The target was a MoaD/ThiS family protein from Halobacteriales.

Target sequence: MHWKLFATVADAAGERELTLDLGDEATVRDALDALFERHPELSDVVLDDEGDLREHMTLLCGETNPFLDGRGFDEPVGEDETLALFPPVSGVNDRSGRLRGRSRGRRRCRPARARRR

Starting binder, a 92-residue minibinder: DSKSDLYALWKAIIELVIELLRIARRDLDIDRAERILRKLKKLFRRFYRKYVEEDGDPGRARDFFKDIFDFLKDRFKDNPEIAEELEEIIRQ

Predicted complex (target, then binder):
């Protein structure tokens, strides 16, 4: 099977594509586990603390998103199949602005600059 | 919320990419692929503009476009007309 890593995911891994031999009964979970064995730093980029695909991360198995139209982690992966990881809209950046990605109801910083006293 | 607009554009972009992958794998309907490519280019321009307005890195947005079009070009390697069009988009 083949991995295609896009943009911020590729930057984190240091390569844009790789080929793994997982045998004839591999699943998306197996493909992700093998990817993380080679690039341990990707597990936090791709998965959340509960081990689920991060919100807004898109994984394609061939021309299908298995988390929308398939069996998720249990989706079978053919020996010559290509899996693709598309990063979230915001990219990989861990800029200080990540607090701004929270609900605007938590306005501790912005309104304080305006008129807190 | 401007973030929901970006998410909607990004989702629409990915859906068009999926549709192009289906054409490349199952049905090389060149006219349909051309129409979808035109829509995809329009969505990328809208995404780029909105992403930069939200203090997104313009270079990061261009890298997204290039990576996606390179991926599509590889999938259309057996169709020189579409692959050449994708190469032209990448050079722009």
């Amino acid at each position: 099977m083949h991995w295609k890593l896009f943009a911020t995911v590729a930057d984190a891994a240091g390569e844009r594509e790789l080929t793994l031999d997982l045998g004839d009964e591999a699943t998306v979970r197996d493909a992700l586990d093998a990817l993380f064995e080679r690039h341990p730093e990707l597990s936090d980029v791709v998965l959340d603390d509960e081990g689920d695909l991060r919100e807004h991360m898109t994984l394609l198995c061939g021309e299908t998103n298995p988390f929308l139209d398939g069996r998720g982690f249990d989706e079978p992966v053919g020996e010559d199949e290509t899996l693709a990881l598309f990063p979230p809209v915001s990219g990989v950046n861990d800029r200080s602005g990540r607090l701004r990605g929270r609900s605007r109801g938590r306005r501790r910083c912005r309104p304080a600059r305006a008129r807190r006293r | 919320d401007s973030k929901s607009d970006l998410y909607a554009l990004w989702k629409a972009i990915i859906e068009l990419v999926i549709e192009l992958l289906r054409i490349a794998r199952r049905d090389l309907d060149i006219d349909r692929a051309e129409r979808i490519l035109r829509k995809l280019k329009k969505l990328f321009r809208r995404f780029y503009r909105k992403y930069v307005e939200e203090d997104g890195d313009p270079g990061r947005a261009r890298d997204f476009f290039k990576d996606i079009f390179d991926f599509l070009k590889d999938r259309f390697k057996d169709n020189p007309e579409i692959a050449e069009e994708l190469e032209e988009i990448i050079r722009q």

Every structure and outcome here was computed rather than measured, with the effect of each substitution inferred from a prediction of the interface.

We begin with Y7Q and W10Y, both in the binder's first helix, where Y7 had rested against the target's H56 and W10 against its V89. The prediction for this mutant read: probably a better binder. Q7 hydrogen-bonded to H56 and reached V89, while Y10 lay along the target's P87, P88, V89 and V92 and hydrogen-bonded to the P87 backbone. The smaller side chains may have fitted this loop better, though their contributions could not be separated. This became the template, the best design so far and the basis for further substitutions.

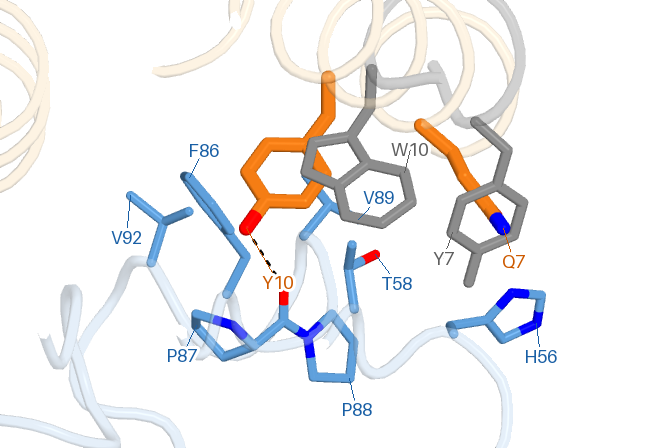
Y7Q and W10Y near target H56, P87, P88 and V89, with old side chains gray, new ones orange and target residues blue. The close-ups each come from a single predicted structure, whose polar contacts are dashed; some don't hold up in repeat predictions, and the text doesn't count them.

Y10R then replaced the tyrosine lying along that loop. Following this substitution, predicted binding was sharply reduced. The arginine hydrogen-bonded to the target's T58 and to the backbone of H56, F86 and P87, but it left V89 and V92. Those polar bonds apparently could not repay the cost of tucking away a charge and uncovering a nonpolar surface.

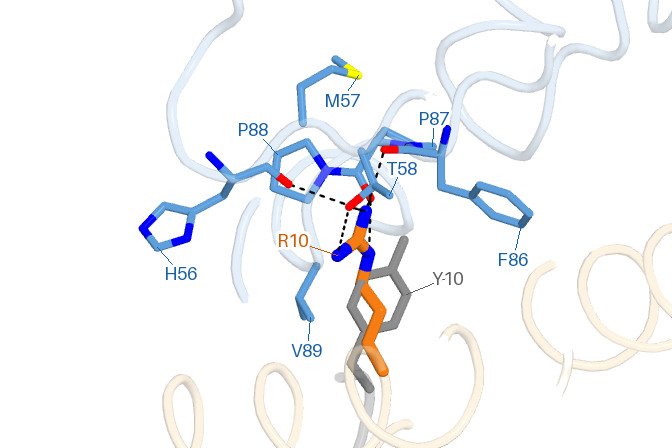
Y10R with target H56, T58, F86, P87 and P88.

Over in the third helix, D67S changed an aspartate that formed a salt bridge with the target's K4 and leaned on its F6. Modelled binding strength seemed lower than for the template. Serine still touched F6 but had no charge to offer K4, which probably explained the decline.

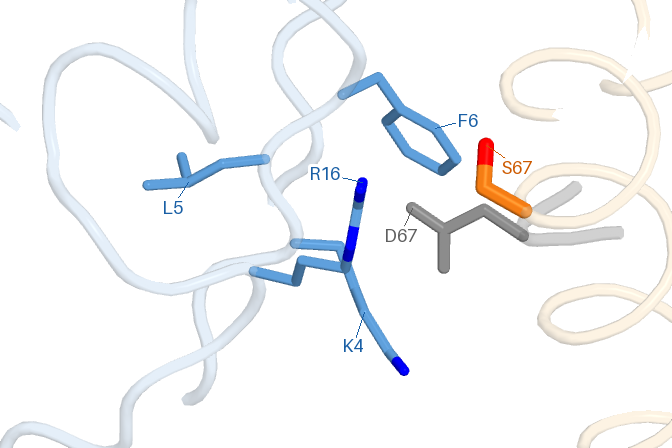
D67S with target K4, F6 and R16.

The next mutant combined Y10F, removing the hydroxyl that bonded to the target's P87, with F47L, at a second-helix residue that touched the target's V89. The computed call was a loss. F10 kept P88 and V89 but gave up P87 and V92, and L47 fell short of the target. Either could have loosened the grip on the loop.

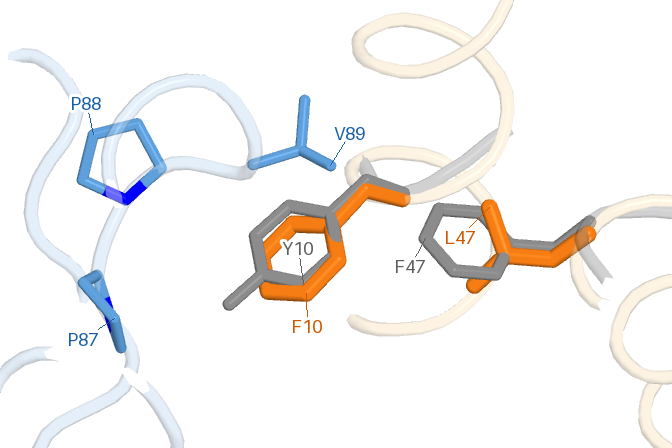
Y10F and F47L with target P87, P88 and V89, the old binder overlaid on the new pose.

I14Y and R25Y both lay in the first helix. I14 had sat against the target's T58 and F86, and R25 had formed salt bridges with its E63 and E81. With this pair, the binder was expected to bind far less tightly. It could not be placed reliably on the target, so crowding at position 14 and lost charge at 25 remained only guesses.

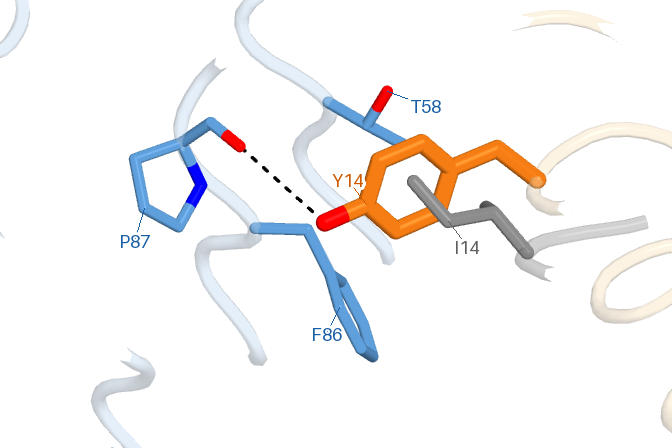
I14Y with target T58, F86 and P87.

V17A altered a first-helix residue with no lasting hold on the target. Its companion, Y51E in the second helix, replaced a ring that lay against the target's V92 and N93 and hydrogen-bonded to the latter. The forecast was for a much worse binder. Neither new residue engaged the target, and the binder moved, losing the contacts of its R22 and R26 with target E63. Losing the tyrosine was a plausible cause, although alanine might also have weakened the binder's core.

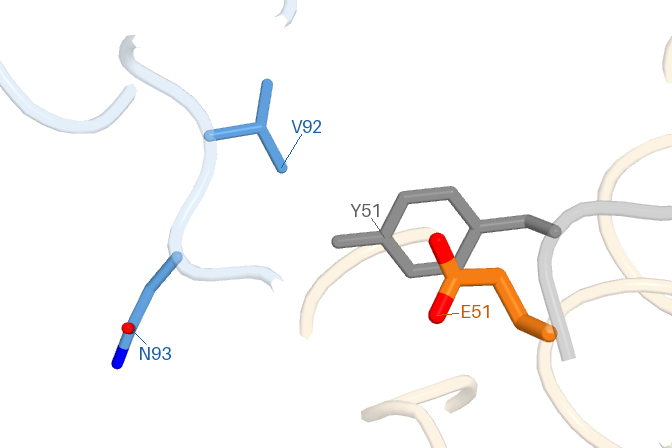
Y51E with target V92 and N93.

D67W returned to the aspartate beside the target's K4 and F6. Following this substitution, modelled binding fell steeply, and no dependable arrangement of the complex emerged. Like serine, tryptophan lacked the negative charge, and its bulk may have made matters worse.

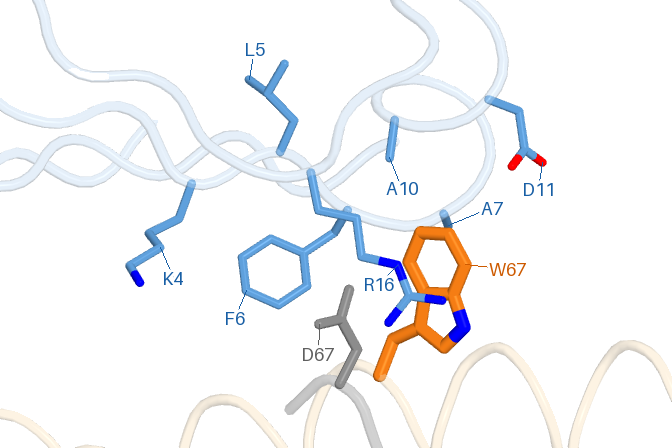
D67W with target K4, F6, D11 and R16.

R25M changed only the first-helix arginine that paired with the target's E63 and E81. Predicted binding strength seemed far below the template's. Methionine still lay against E63, but the salt bridges were gone. This suggested that the acidic patch needed a positive charge, and that a long side chain alone would not do.

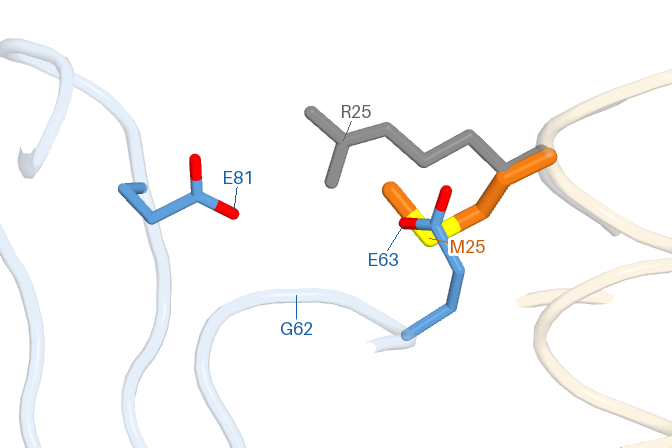
R25M with target G62, E63 and E81.

Next came Y10L, at the tyrosine along the target's P87 to V92 stretch, with I68L, at a third-helix residue touching the target's F6 and F86. The computed call went against this mutant. L68 kept both aromatic partners, whereas L10 held only V89. The thinner coverage at position 10 seemed the likelier explanation.

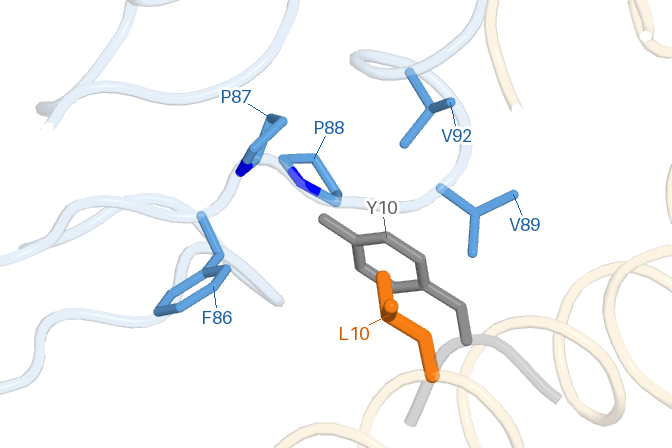
Y10L with target F86, P87, P88, V89 and V92.

R26P replaced a binder loop residue that formed a salt bridge with the target's E63, and F64H replaced a third-helix ring nestled against its F6, F86 and V92. With both, the binder was expected to bind much less tightly. P26 offered the target nothing, H64 turned to A7, P87 and V89, and the binder settled differently. The lost charge, proline's rigid backbone or the histidine could each have contributed.

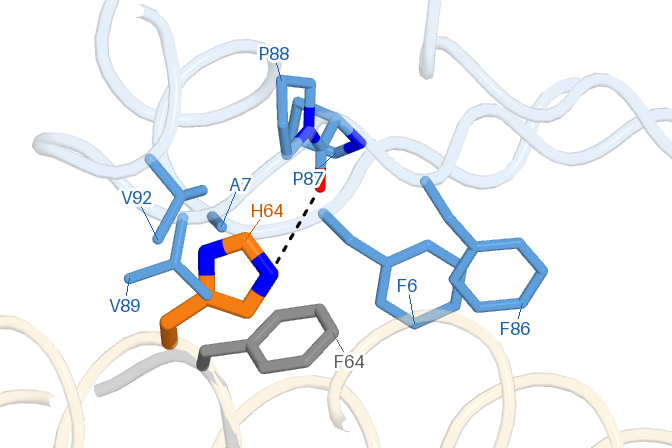
F64H with target F6, A7, F86, P87 and V89.

L6A, in the first helix, and D57G, in a loop, trimmed residues that only grazed the target's V89 and N93, respectively. The prediction read: probably a worse binder. A6 still brushed V89 and G57 lost touch, while the binder's Y51 slipped off target V92 and gained a backbone bond to N93. These small, mixed changes did not clearly explain the result.

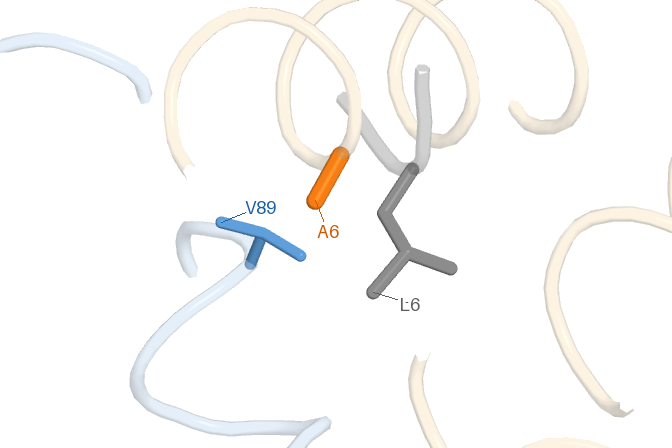
L6A with target V89.

Y10M again replaced the loop-covering tyrosine, now alongside R60N. R60, in the third helix, had formed a salt bridge with the target's D11 and a hydrogen bond to its V92 backbone. Following these substitutions, predicted binding was reduced. M10 touched only V89, and N60 merely skimmed V92, N93 and D94. Both the narrower contact and the missing charge may have mattered.

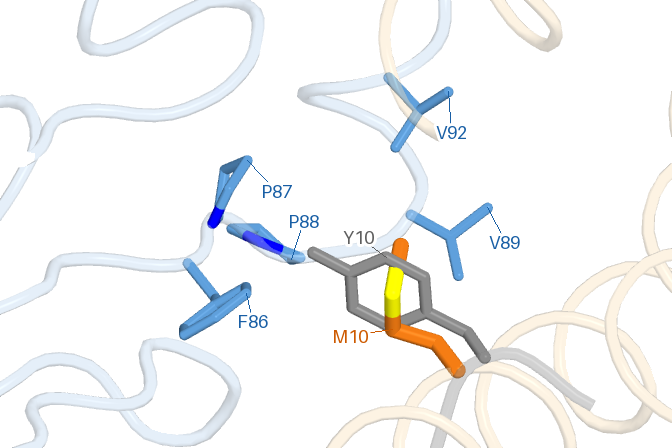
Y10M with target F86, P87, P88, V89 and V92.

Y51R and R60W exchanged the chemistry of two binder positions: the ring against the target's V92 and N93, and the arginine paired with its D11. Modelled binding strength seemed lower than for the template. R51 made only glancing contact, and W60 rested on V92 with no bridge to D11. Each site seemed to have suited its original chemistry, though neither substitution was tested alone.

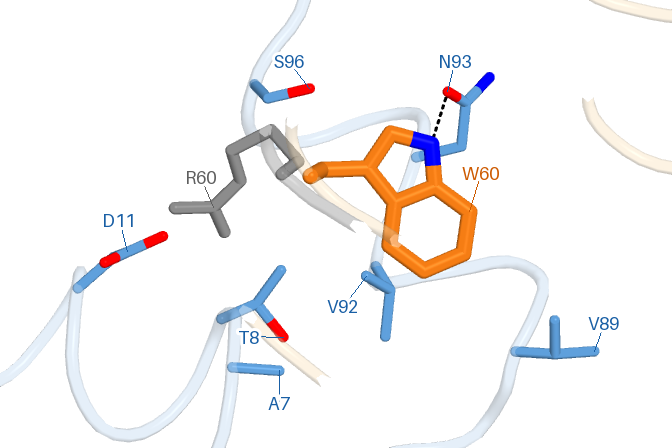
R60W with target D11, V92 and N93.

Y10E put an acid where the tyrosine had covered the target's P87, P88, V89 and V92, while K11I changed a neighbour with no regular target partner. The computed call was a heavy loss. E10 touched P88 and hydrogen-bonded to the V89 backbone, I11 stayed clear, and the binder changed position. As with arginine, a charge probably sat badly against this nonpolar loop.

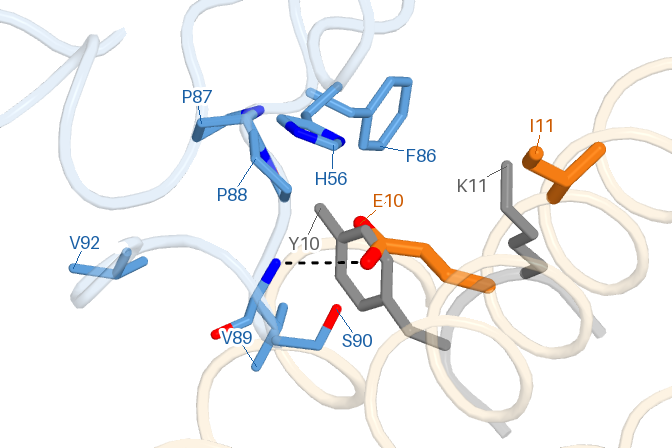
Y10E and K11I with target H56, P88, V89 and V92.

Y10F appeared again, removing the hydroxyl bonded to the target's P87, this time with K39R, at a second-helix residue that did not engage the target. With this pair, the binder was expected to bind far less tightly. F10 again held only P88 and V89, and R39 found no partner. The reduced hold may have contributed, but the contacts did not explain why this mutant fared worse than the earlier one carrying Y10F.

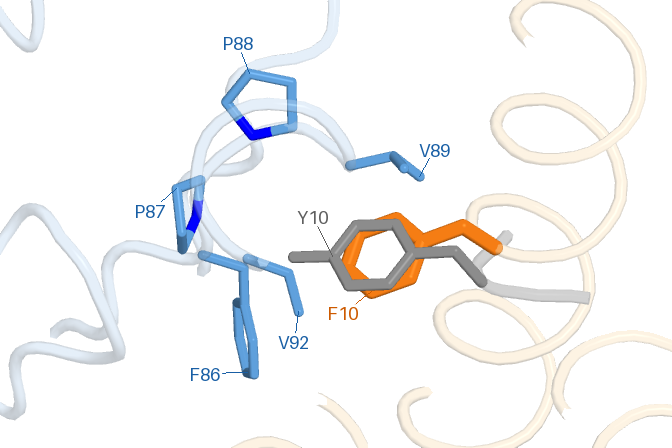
Y10F with target P87, P88, V89 and V92.

F64N and D74R both sat in the third helix. F64 had rested against the target's F6, F86 and V92, while D74 had no persistent partner. The prediction read: probably a better binder. N64 touched the target's A7, and R74 formed a salt bridge with its E17, despite lying near the positive K4. The binder's Q7 now bonded to the V89 backbone, while Y10 let go of P87 and P88, so its hydrogen bond was evidently dispensable here. The new bridge or the rearrangement may have helped, and both substitutions entered the template.

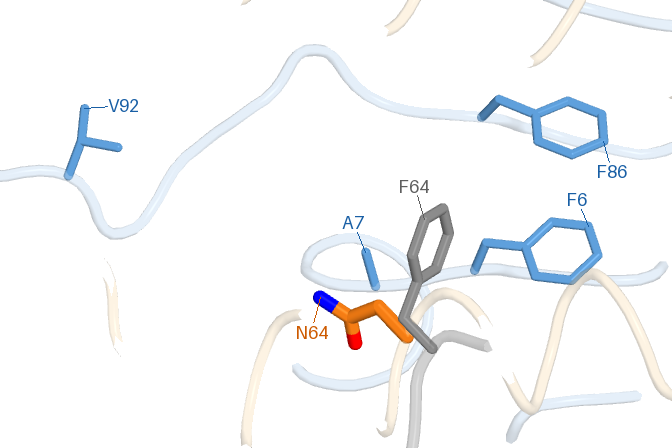
F64N with target F6, A7, F86 and V92.

Q7R replaced the first-helix glutamine that touched the target's H56, P88 and V89, and F71K replaced a third-helix ring lying on its K4, F6 and T82. Following these substitutions, predicted binding was greatly reduced. With no trustworthy model of the complex, the reason stayed open, but a lysine beside the target's K4 and F6 could have both introduced repulsion and sacrificed aromatic contact.

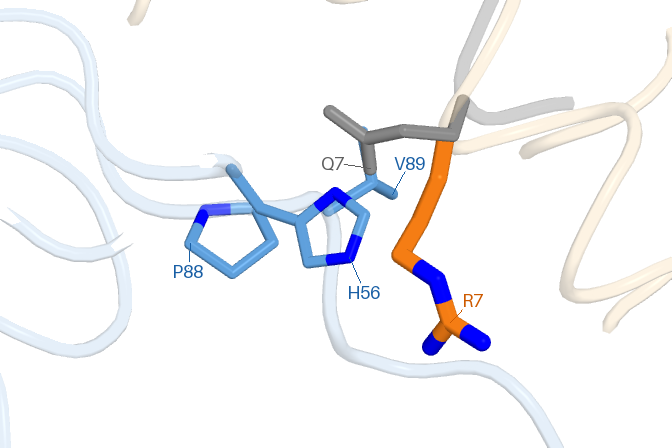
Q7R with target H56, P88 and V89.

F71W enlarged that same ring over the target's K4, F6 and T82. Modelled binding strength seemed higher than for the template. Tryptophan kept K4 and F6 and traded T82 for A84 and F86. Its broader face probably covered more nonpolar surface on these strands. The gain belonged to this substitution alone, and it was carried into the template.

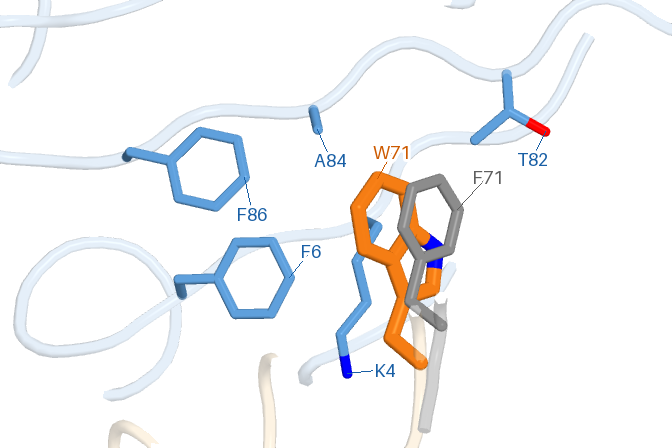
F71W with target K4, F6, T82, A84 and F86.

F47L once more shortened the second-helix residue touching the target's V89, now with E84R, at a fourth-helix position that had no hold on the target. The computed call was a loss. Neither new side chain engaged the target, and the binder's E54 lost V92 and N93. Both mutants carrying F47L had declined, which hinted that the ring's reach mattered without proving it.

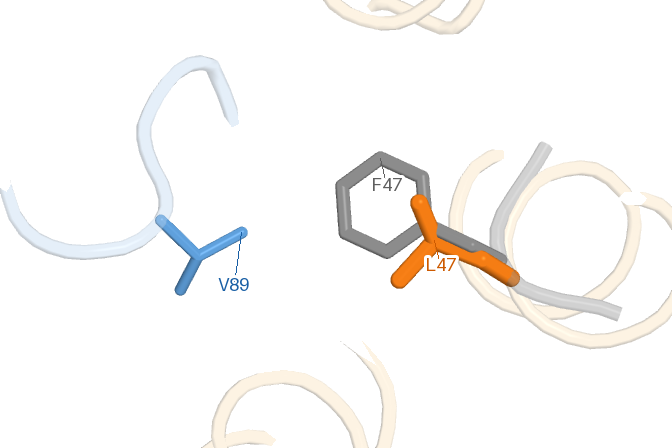
F47L with target V89.

The best design overall therefore carried Y7Q, W10Y, F64N, F71W and D74R. It was predicted to bind far better than the starting design, with a confidently modelled interface.

Final sequence: DSKSDLQALYKAIIELVIELLRIARRDLDIDRAERILRKLKKLFRRFYRKYVEEDGDPGRARDNFKDIFDWLKRRFKDNPEIAEELEEIIRQ

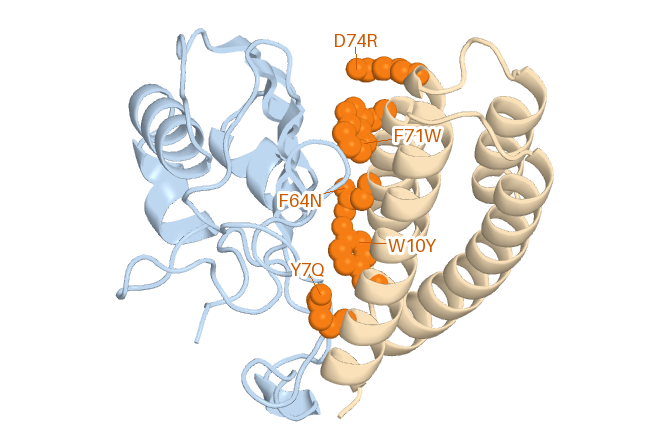
The whole final complex, target pale blue and binder pale orange, with side chains that differ from the start as orange spheres.

So what did this target want? The predictions favored nonpolar cover for its strands, with binder W71 spread over F6, A84 and F86, I68 on F6 and F86, I14 on F86 and I18 on L60. Around the target's V89, they favored the binder's aromatic Y10, F47 and Y51, with L6 nearby and Q7 bonding to the backbone. Position 64 could accept a small polar residue, at least alongside R74.

They also favored matched charges: binder R25 against target E63, D67 against K4 and R16, R60 against D11 and R74 against E17. Of these, positions 25 and 67 had the clearest support, from single substitutions.

The predictions argued against neutralizing those two charges or putting a charge at position 10, where every mutant that gave up the tyrosine did worse. More tentatively, since the evidence came from paired substitutions, they also discouraged shrinking F47 and placing charged residues at 51 or 71.